Student: What is the target?

Tutor: It is a bacterial 4a-hydroxytetrahydrobiopterin dehydratase, or possibly one domain of it. The site takes in its N-terminus, neighbouring strands and loops, and parts of nearby helices.

Student: The target sequence is: MWKEEDNRLKRTFKFNDFQEAFAFMTRVAFLAESHNHHPNWSNVYNTVIIELTTHDTGNLITEKDRKLAAAIDAI

The starting binder, a nanobody, is: EVQLQASGGGFVQPGGSLRLSCAASGATSNVYETGWFRQAPGKEREFVSAIVEVLGVEHYYADSVKGRFTISRDNSKNTVYLQMNSLRAEDTATYYCAWDGGRYSSPNEVYWGQGTQVTVSS

Predicted complex (target, then binder):
């Protein structure tokens, strides 16, 4: 579930293990590059935290953020 | 099968308070996030609040409700509450609770409850 807080879309993803988390991150990386829009994110073991905002608008949520979020949900 | 029951809605005057409850039953062993969303007629569903329990306990609030709403969990009852204070007309909506138990290799397993109506009017 994408949460809207502090002008960011935030979602926490939990997987069974690191291998599944890493495979997911690899797919997200390809989507980010194809959208020319990249997340601020972190990974600890089986957990991936993704934050999306558009920096050149003064860190506001834009349609670029929502489109990338929807593409990530479709993985 | 996971079943979510949202309750506690009603009619209140501006400035009033309500407490919503989201109770879960069924197989819920892998749930790590519970959230509240709302939808007013003719509008898209929007985020309200969430509690995330992965690397400790984190609470999230939409900017429009921060300072007025409080999310909490009663672990003994497998129930999440949303305390809504200082209610305004713009808080009028159907409120839905949702659980996130998703895994990468399976469909995103977000479970949605039936909504509970909150109406803030004079």
């Amino acid at each position: 579930m994408w949460k809207e807080e502090d002008n960011r879309l935030k979602r926490t993803f939990k997987f069974n293990d690191f291998q599944e988390a890493f495979a997911f991150m690899t797919r997200v990386a390809f989507l980010a590059e194809s959208h020319n829009h990249h997340p601020n994110w972190s990974n600890v073991y089986n957990t991936v935290i993704i934050e999306l905002t558009t920096h050149d608008t003064g860190n506001l949520i834009t349609e670029k953020d929502r489109k990338l979020a929807a593409a990530i949900d479709a993985i | 099968e996971v079943q979510l029951q949202a309750s506690g809605g009603g009619f209140v005057q501006p400035g009033g308070s309500l407490r919503l409850s989201c109770a879960a039953s069924g197989a819920t062993s892998n749930v790590y996030e519970t959230g509240w969303f709302r939808q007013a007629p003719g509008k898209e569903r929007e985020f309200v609040s969430a509690i995330v329990e992965v690397l400790g306990v984190e609470h999230y609030y939409a900017d429009s409700v921060k300072g007025r709403f409080t999310i909490s969990r009663d672990n003994s009852k497998n129930t999440v509450y949303l305390q809504m204070n200082s209610l305004r007309a713009e808080d009028t909506a159907t409120y839905y609770c949702a659980w996130d138990g998703g895994r990468y290799s399976s469909p995103n397993e977000v479970y949605w409850g039936q909504g509970t109506q909150v109406t803030v009017s004079s």

How do they meet?

Tutor: All structures and binding effects here are predictions from scoring modelled interfaces, not measurements. Numbering is sequential along each chain, not by an antibody scheme. The binder's CDR1 lies against target Thr12 to Lys14, CDR2 and the framework cover target Lys3 to Asp6, and CDR3 reaches target Met1 and Arg11. Each trial mutates the best design so far.

Student: What happens with Asp100 to His and Ser105 to Asp, both in CDR3?

Tutor: Predicted affinity is far lower. Asp100 forms a salt bridge with target Arg11 and a hydrogen bond to the target's Met1 backbone, while Ser105 has no stable partner. The variant has no reliable pose. Losing the acid at 100 is a plausible cause, though the mutations are not separated.

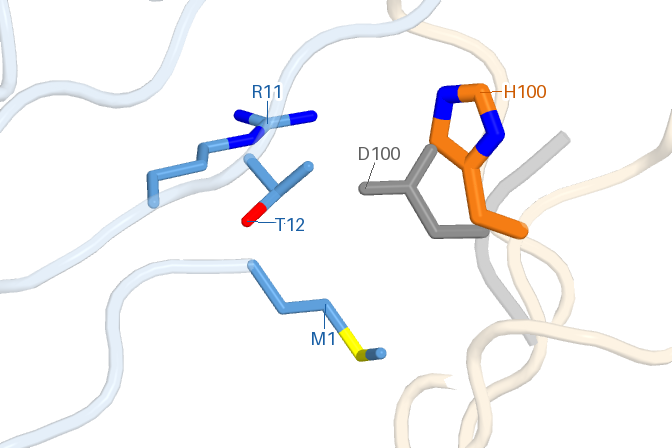
Asp100 to His, overlaid on the earlier pose near target Met1, Arg11 and Thr12, with the old side chain gray, the new one orange and target residues blue. The close-ups each come from a single predicted structure, whose polar contacts are dashed; the description keeps to bonds found in a majority of the models.

Student: And Tyr32 to Asn in CDR1, with Ser105 to Gln?

Tutor: The pair ranks far lower. Tyr32 rests on target Thr12, Phe13 and Lys14 and hydrogen-bonds to the Thr12 backbone. Small, polar Asn probably cannot replace that broad ring, but no trustworthy complex emerges to show it.

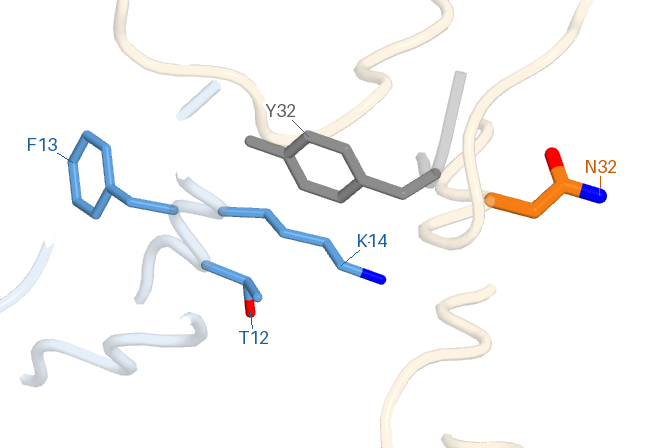
Tyr32 to Asn beside target Thr12, Phe13 and Lys14.

Student: How about Asp100 to Thr with Asn108 to Ser, in CDR3?

Tutor: This is predicted to be strongly deleterious. Both original residues engage target Arg11, by salt bridge and hydrogen bond respectively. The pose becomes uncertain, perhaps because Thr has no charge and Ser less reach.

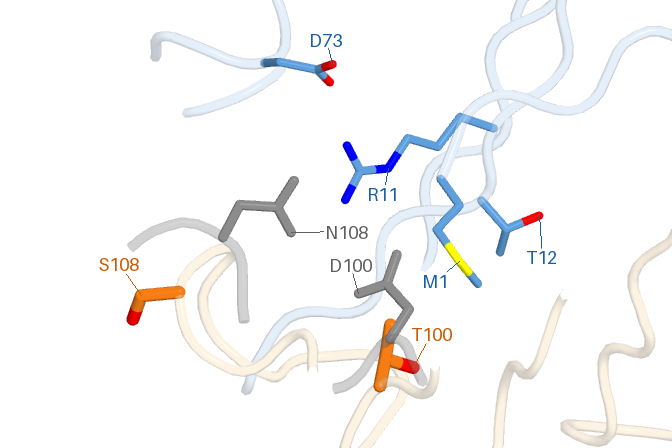
Asp100 to Thr and Asn108 to Ser, overlaid on the earlier pose near target Met1, Arg11, Thr12 and Asp73.

Student: What about Ala50 to Gln in CDR2, with Arg103 to Tyr and Tyr104 to Val in CDR3?

Tutor: It is far inferior by the score, with no dependable pose. Ala50 sits against target Lys3, whereas Arg103 only grazes target Lys14 to Asn16, and Tyr104 target Glu20. Gln may crowd Lys3.

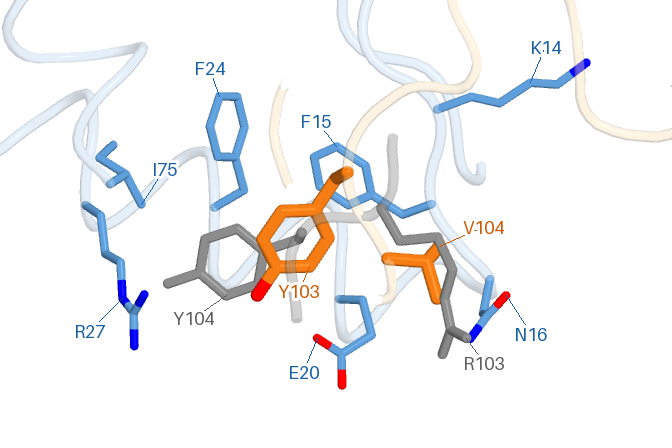
Arg103 to Tyr and Tyr104 to Val near target Lys14, Phe15, Asn16 and Glu20.

Student: Glu33 to Asp in CDR1, with Asn108 to Met?

Tutor: Predicted affinity is much lower, and the placement is unresolved. Glu33 lies against target Met1 and Lys3, forming a salt bridge with the latter. Asp keeps the charge but may fall short, and Met is a poor substitute for Asn108's hydrogen bond to target Arg11.

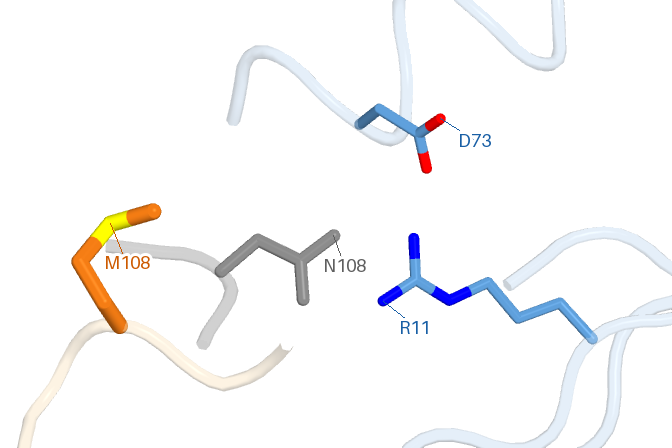
Asn108 to Met, overlaid on the earlier pose near target Arg11 and Asp73.

Student: Gly35 to Trp in CDR1, with Ser105 to Tyr?

Tutor: That ranks far lower and gives no convincing pose. Gly35 just brushes target Met1, so there may be no room for a bulky indole, although Tyr105 could also contribute.

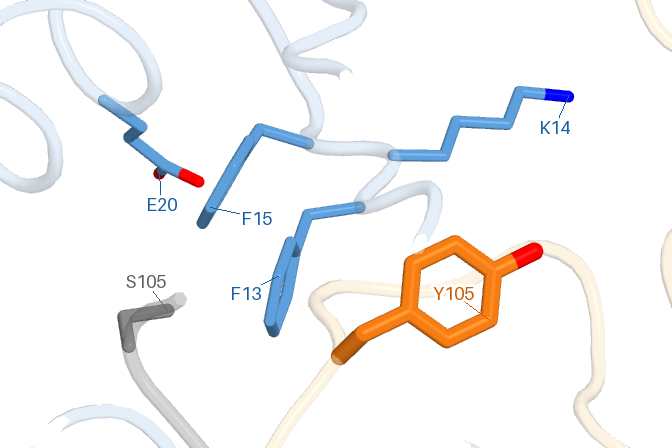
Ser105 to Tyr, overlaid on the earlier pose near target Phe13, Lys14, Phe15 and Glu20.

Student: And Gly35 to Asn with Ser105 to Arg?

Tutor: They are predicted to be deleterious. Asn35 now presses on target Met1, as does binder Trp112, and Arg105 meets target Ile75 and hydrogen-bonds to its backbone. However, binder Glu33 loses its packing on Met1 and Lys3, and Asp100 its hydrogen bond to Met1. The new contacts seem not to repay that disturbance.

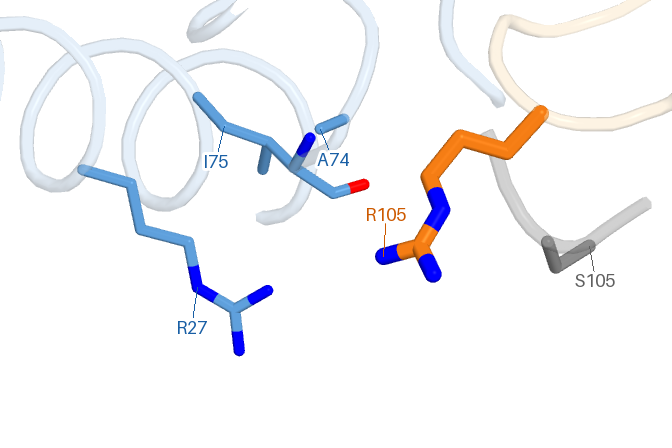
Ser105 to Arg near target Arg27, Ala74 and Ile75, with the old binder overlaid on the new pose.

Student: What do Asp100 to Glu and Arg103 to Gly do?

Tutor: Predicted affinity is higher, and this becomes the best design so far. Glu100 keeps the bonds to target Arg11 and Met1, while Gly103 gives up only glancing contacts. Binder Tyr32 loses target Thr12 and Asn108 loses a hydrogen bond to Arg11, so the contacts do not explain the gain. A longer acid or a more flexible loop might.

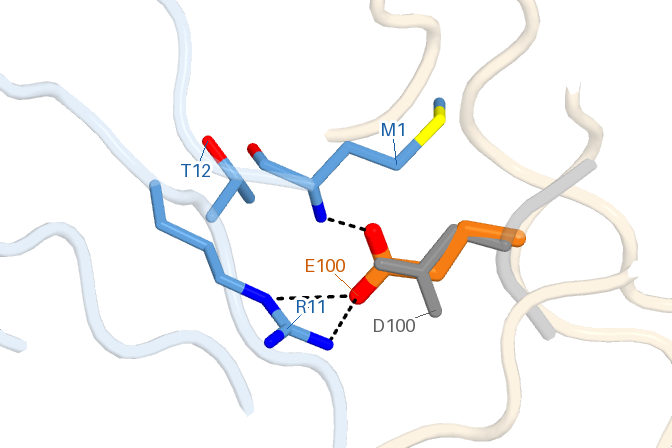
Asp100 to Glu beside target Met1, Arg11 and Thr12.

Student: Next, Gly102 to Ile and Tyr104 to Gly, in CDR3?

Tutor: The pair is predicted to be neutral and is not kept. Ile102 adds packing against target Lys14 and Phe15, binder Tyr32 regains Thr12, and neither residue at 104 has a lasting contact. Extra contact alone evidently guarantees nothing.

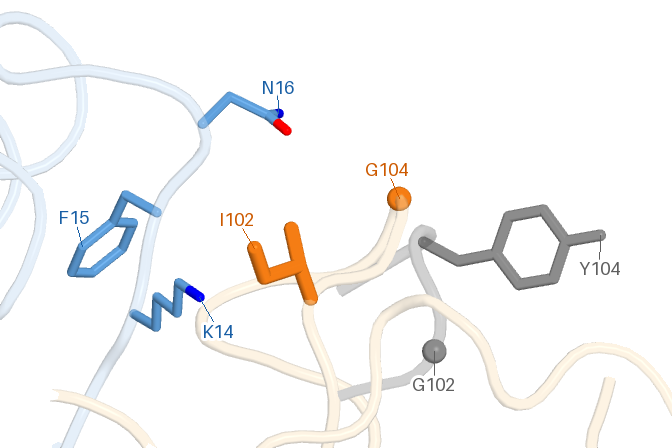
Gly102 to Ile and Tyr104 to Gly near target Lys14, Phe15 and Asn16, with the old binder overlaid on the new pose.

Student: Thr34 to Leu in CDR1, Val52 to Asn in CDR2, and Pro107 to Tyr in CDR3?

Tutor: They rank about level, so nothing carries forward. Position 34 skims target Met1 either way. Val52 rests on target Lys3 and Thr12, but Asn only brushes Thr12. Position 107 trades target Phe13 for Phe15. Losses and gains may cancel.

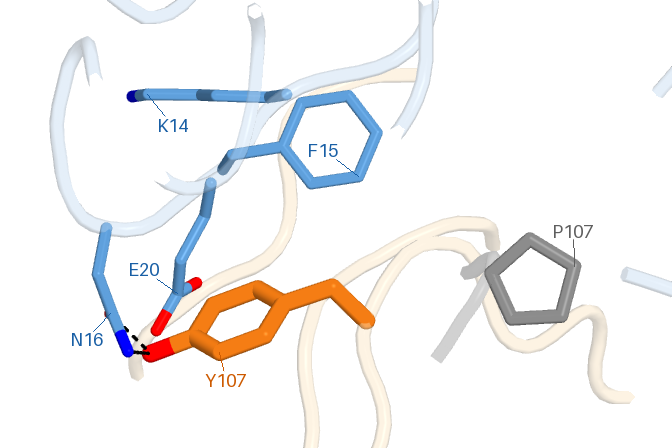
Pro107 to Tyr near target Lys14, Phe15, Asn16 and Glu20, with the old binder overlaid on the new pose.

Student: Ala50 to Gln with Glu100 to Trp?

Tutor: This is far inferior by the score, and no credible pose remains. Trp cannot form Glu100's salt bridge with target Arg11, and Gln again adds bulk beside target Lys3. Either could be responsible.

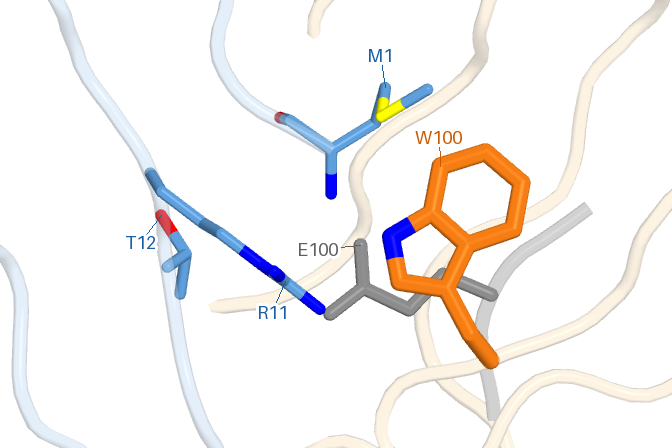
Glu100 to Trp near target Met1, Arg11 and Thr12.

Student: Val52 to Leu with Asn108 to Asp?

Tutor: Predicted affinity is lower. Leu52 keeps target Thr12 but loses Lys3. In the best design so far, Asn108 touches target Phe13 and makes backbone-involving hydrogen bonds with Arg11 and Lys14. Asp barely reaches Arg11 and forms no salt bridge, perhaps because target Asp73 is nearby.

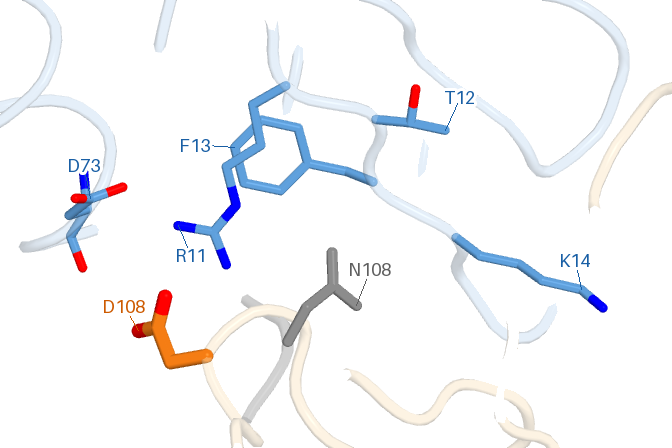
Asn108 to Asp near target Arg11, Phe13, Lys14 and Asp73.

Student: Tyr32 to Phe with Tyr104 to Gly?

Tutor: This ranks higher and is now the best design so far. Phe32 covers target Thr12 as well as Lys14, suggesting the hydroxyl is dispensable. Gly104 makes a backbone-to-backbone hydrogen bond with target Asn16. Binder Ser105, Pro107 and Asn108 gain contacts with target Glu20, Ile75 and Thr12 respectively, as though CDR3 settles closer. The credit cannot be divided.

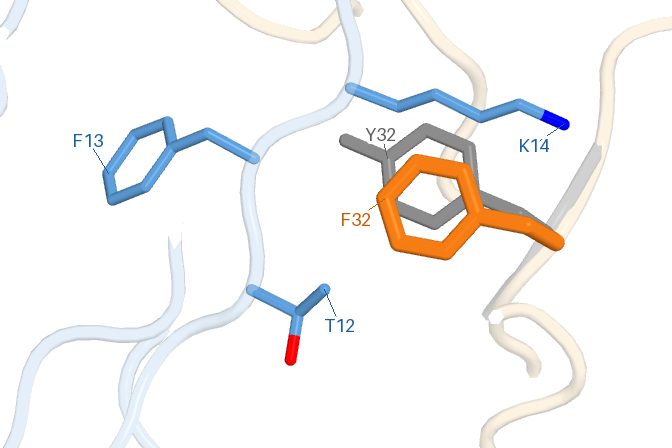
Tyr32 to Phe against target Thr12, Phe13 and Lys14.

Student: Ala50 to Leu and Leu55 to Lys, in CDR2?

Tutor: Predicted affinity is far lower. Leu50 reaches target Met1 as well as Lys3, and binder Glu33 gains a hydrogen bond to Met1. But Glu33 and Val52 stop packing against Lys3, and binder Tyr61 loses its hydrogen bond to target Glu5, which suggests crowding. Lys55 also largely gives up Leu's hydrophobic contact with target Val44.

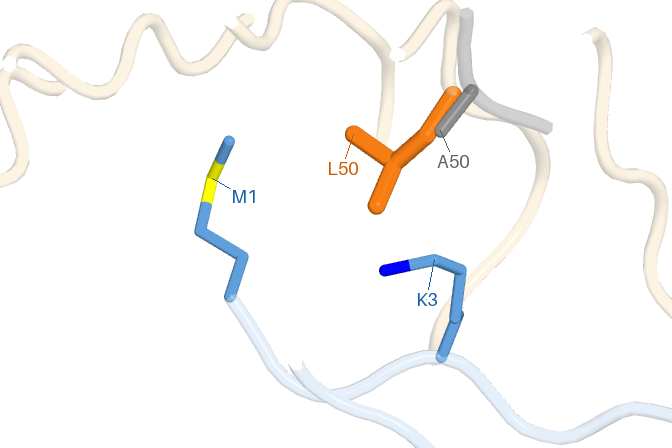
Ala50 to Leu beside target Met1 and Lys3.

Student: Phe32 to Leu with Gly103 to Asp?

Tutor: That is predicted to be strongly deleterious. Leu32 holds target Lys14 but not Thr12, and Asp103 grazes target Asn16 instead of Lys14. Binder Leu55, Ser105 and Asn108 lose packing too. A flat ring may suit this strand better than a branched chain, though Asp could also disturb the loop.

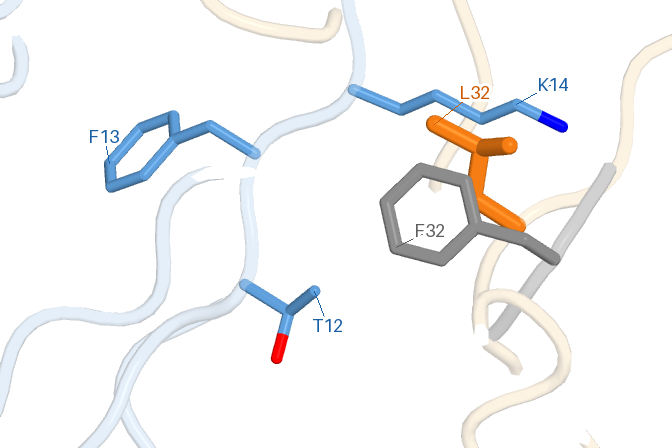
Phe32 to Leu beside target Thr12, Phe13 and Lys14.

Student: Gly102 to Ile, Ser105 to Gly and Asn108 to Gly?

Tutor: The combination is superior by the score and becomes the best design so far. Ile102 lies along target Lys14, Phe15 and Asn16. Gly105 gives up packing on target Glu20, and Gly108 gives up hydrogen bonds to Thr12 and Lys14 and packing on Phe13. In exchange, binder Ser106 hydrogen-bonds to the target's Ile75 backbone, Pro107 meets Asp73, and Phe32 reaches Phe13. The glycines may let the loop reseat. Ile102 appeared earlier in a neutral pair, so context probably matters.

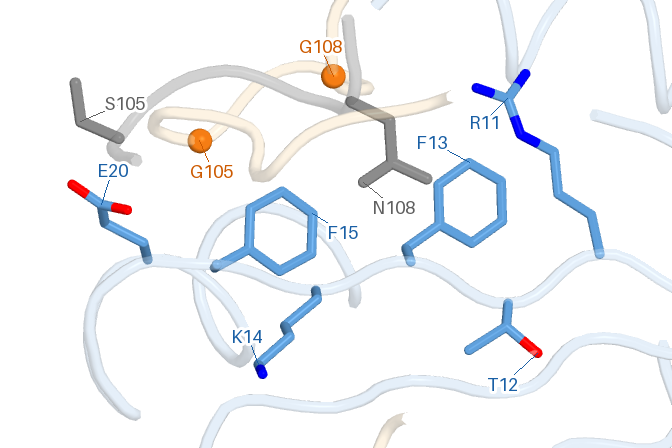
Ser105 to Gly and Asn108 to Gly near target Arg11, Phe13, Lys14 and Glu20.

Student: Val52 to Tyr with Gly104 to Pro?

Tutor: It ranks far lower. Tyr52 keeps target Thr12 but loses Lys3. Pro104 skims target Phe15, Asn16 and Glu20 just as Gly does, yet binder Ser106 loses its bond to Ile75, possibly because proline restricts the loop. Asn52 lost Lys3 in a neutral trial, so that loss alone is unlikely to explain the drop.

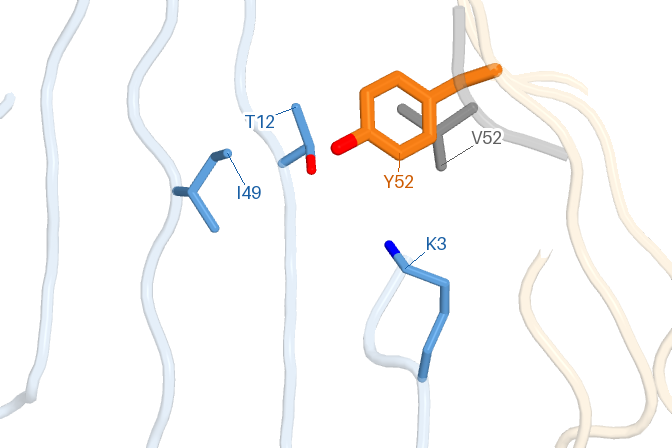
Val52 to Tyr near target Lys3, Thr12 and Ile49.

Student: Which design is best overall?

Tutor: The one carrying Phe32, Glu100, Ile102, and Gly at 103, 104, 105 and 108. It ranks far higher than the start, with a confidently predicted interface. Its sequence is: EVQLQASGGGFVQPGGSLRLSCAASGATSNVFETGWFRQAPGKEREFVSAIVEVLGVEHYYADSVKGRFTISRDNSKNTVYLQMNSLRAEDTATYYCAWEGIGGGSPGEVYWGQGTQVTVSS

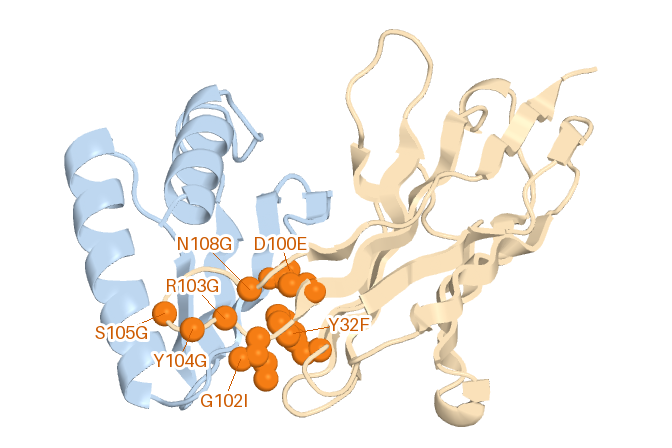
The final complex, target pale blue and binder pale orange, with side chains that differ from the start as orange spheres.

Student: So what does this target want from a binder?

Tutor: The predictions favor an acid at binder position 100 for target Arg11 and the Met1 backbone, Glu33 for target Lys3, and an aromatic ring at 32 over target Thr12 to Lys14. Around Met1 and Lys3 they favor compact Gly35, Ala50 and Val52, supported by framework Phe37, Phe47 and Tyr60, while binder Lys66 pairs with target Asp6.

In CDR3, they favor a glycine-rich loop that lays Ile102 along target Lys14 to Asn16, bonds Gly103 and Ser106 to the target backbone, and seats Pro107 against target Phe13, Phe24, Asp73 and Ile75.

They disfavor losing the acid at 100 or the ring at 32, enlarging 35 or 50, putting larger hydrophobic residues at 52, and stiffening 104. Because every trial combines mutations, each of these preferences remains an inference.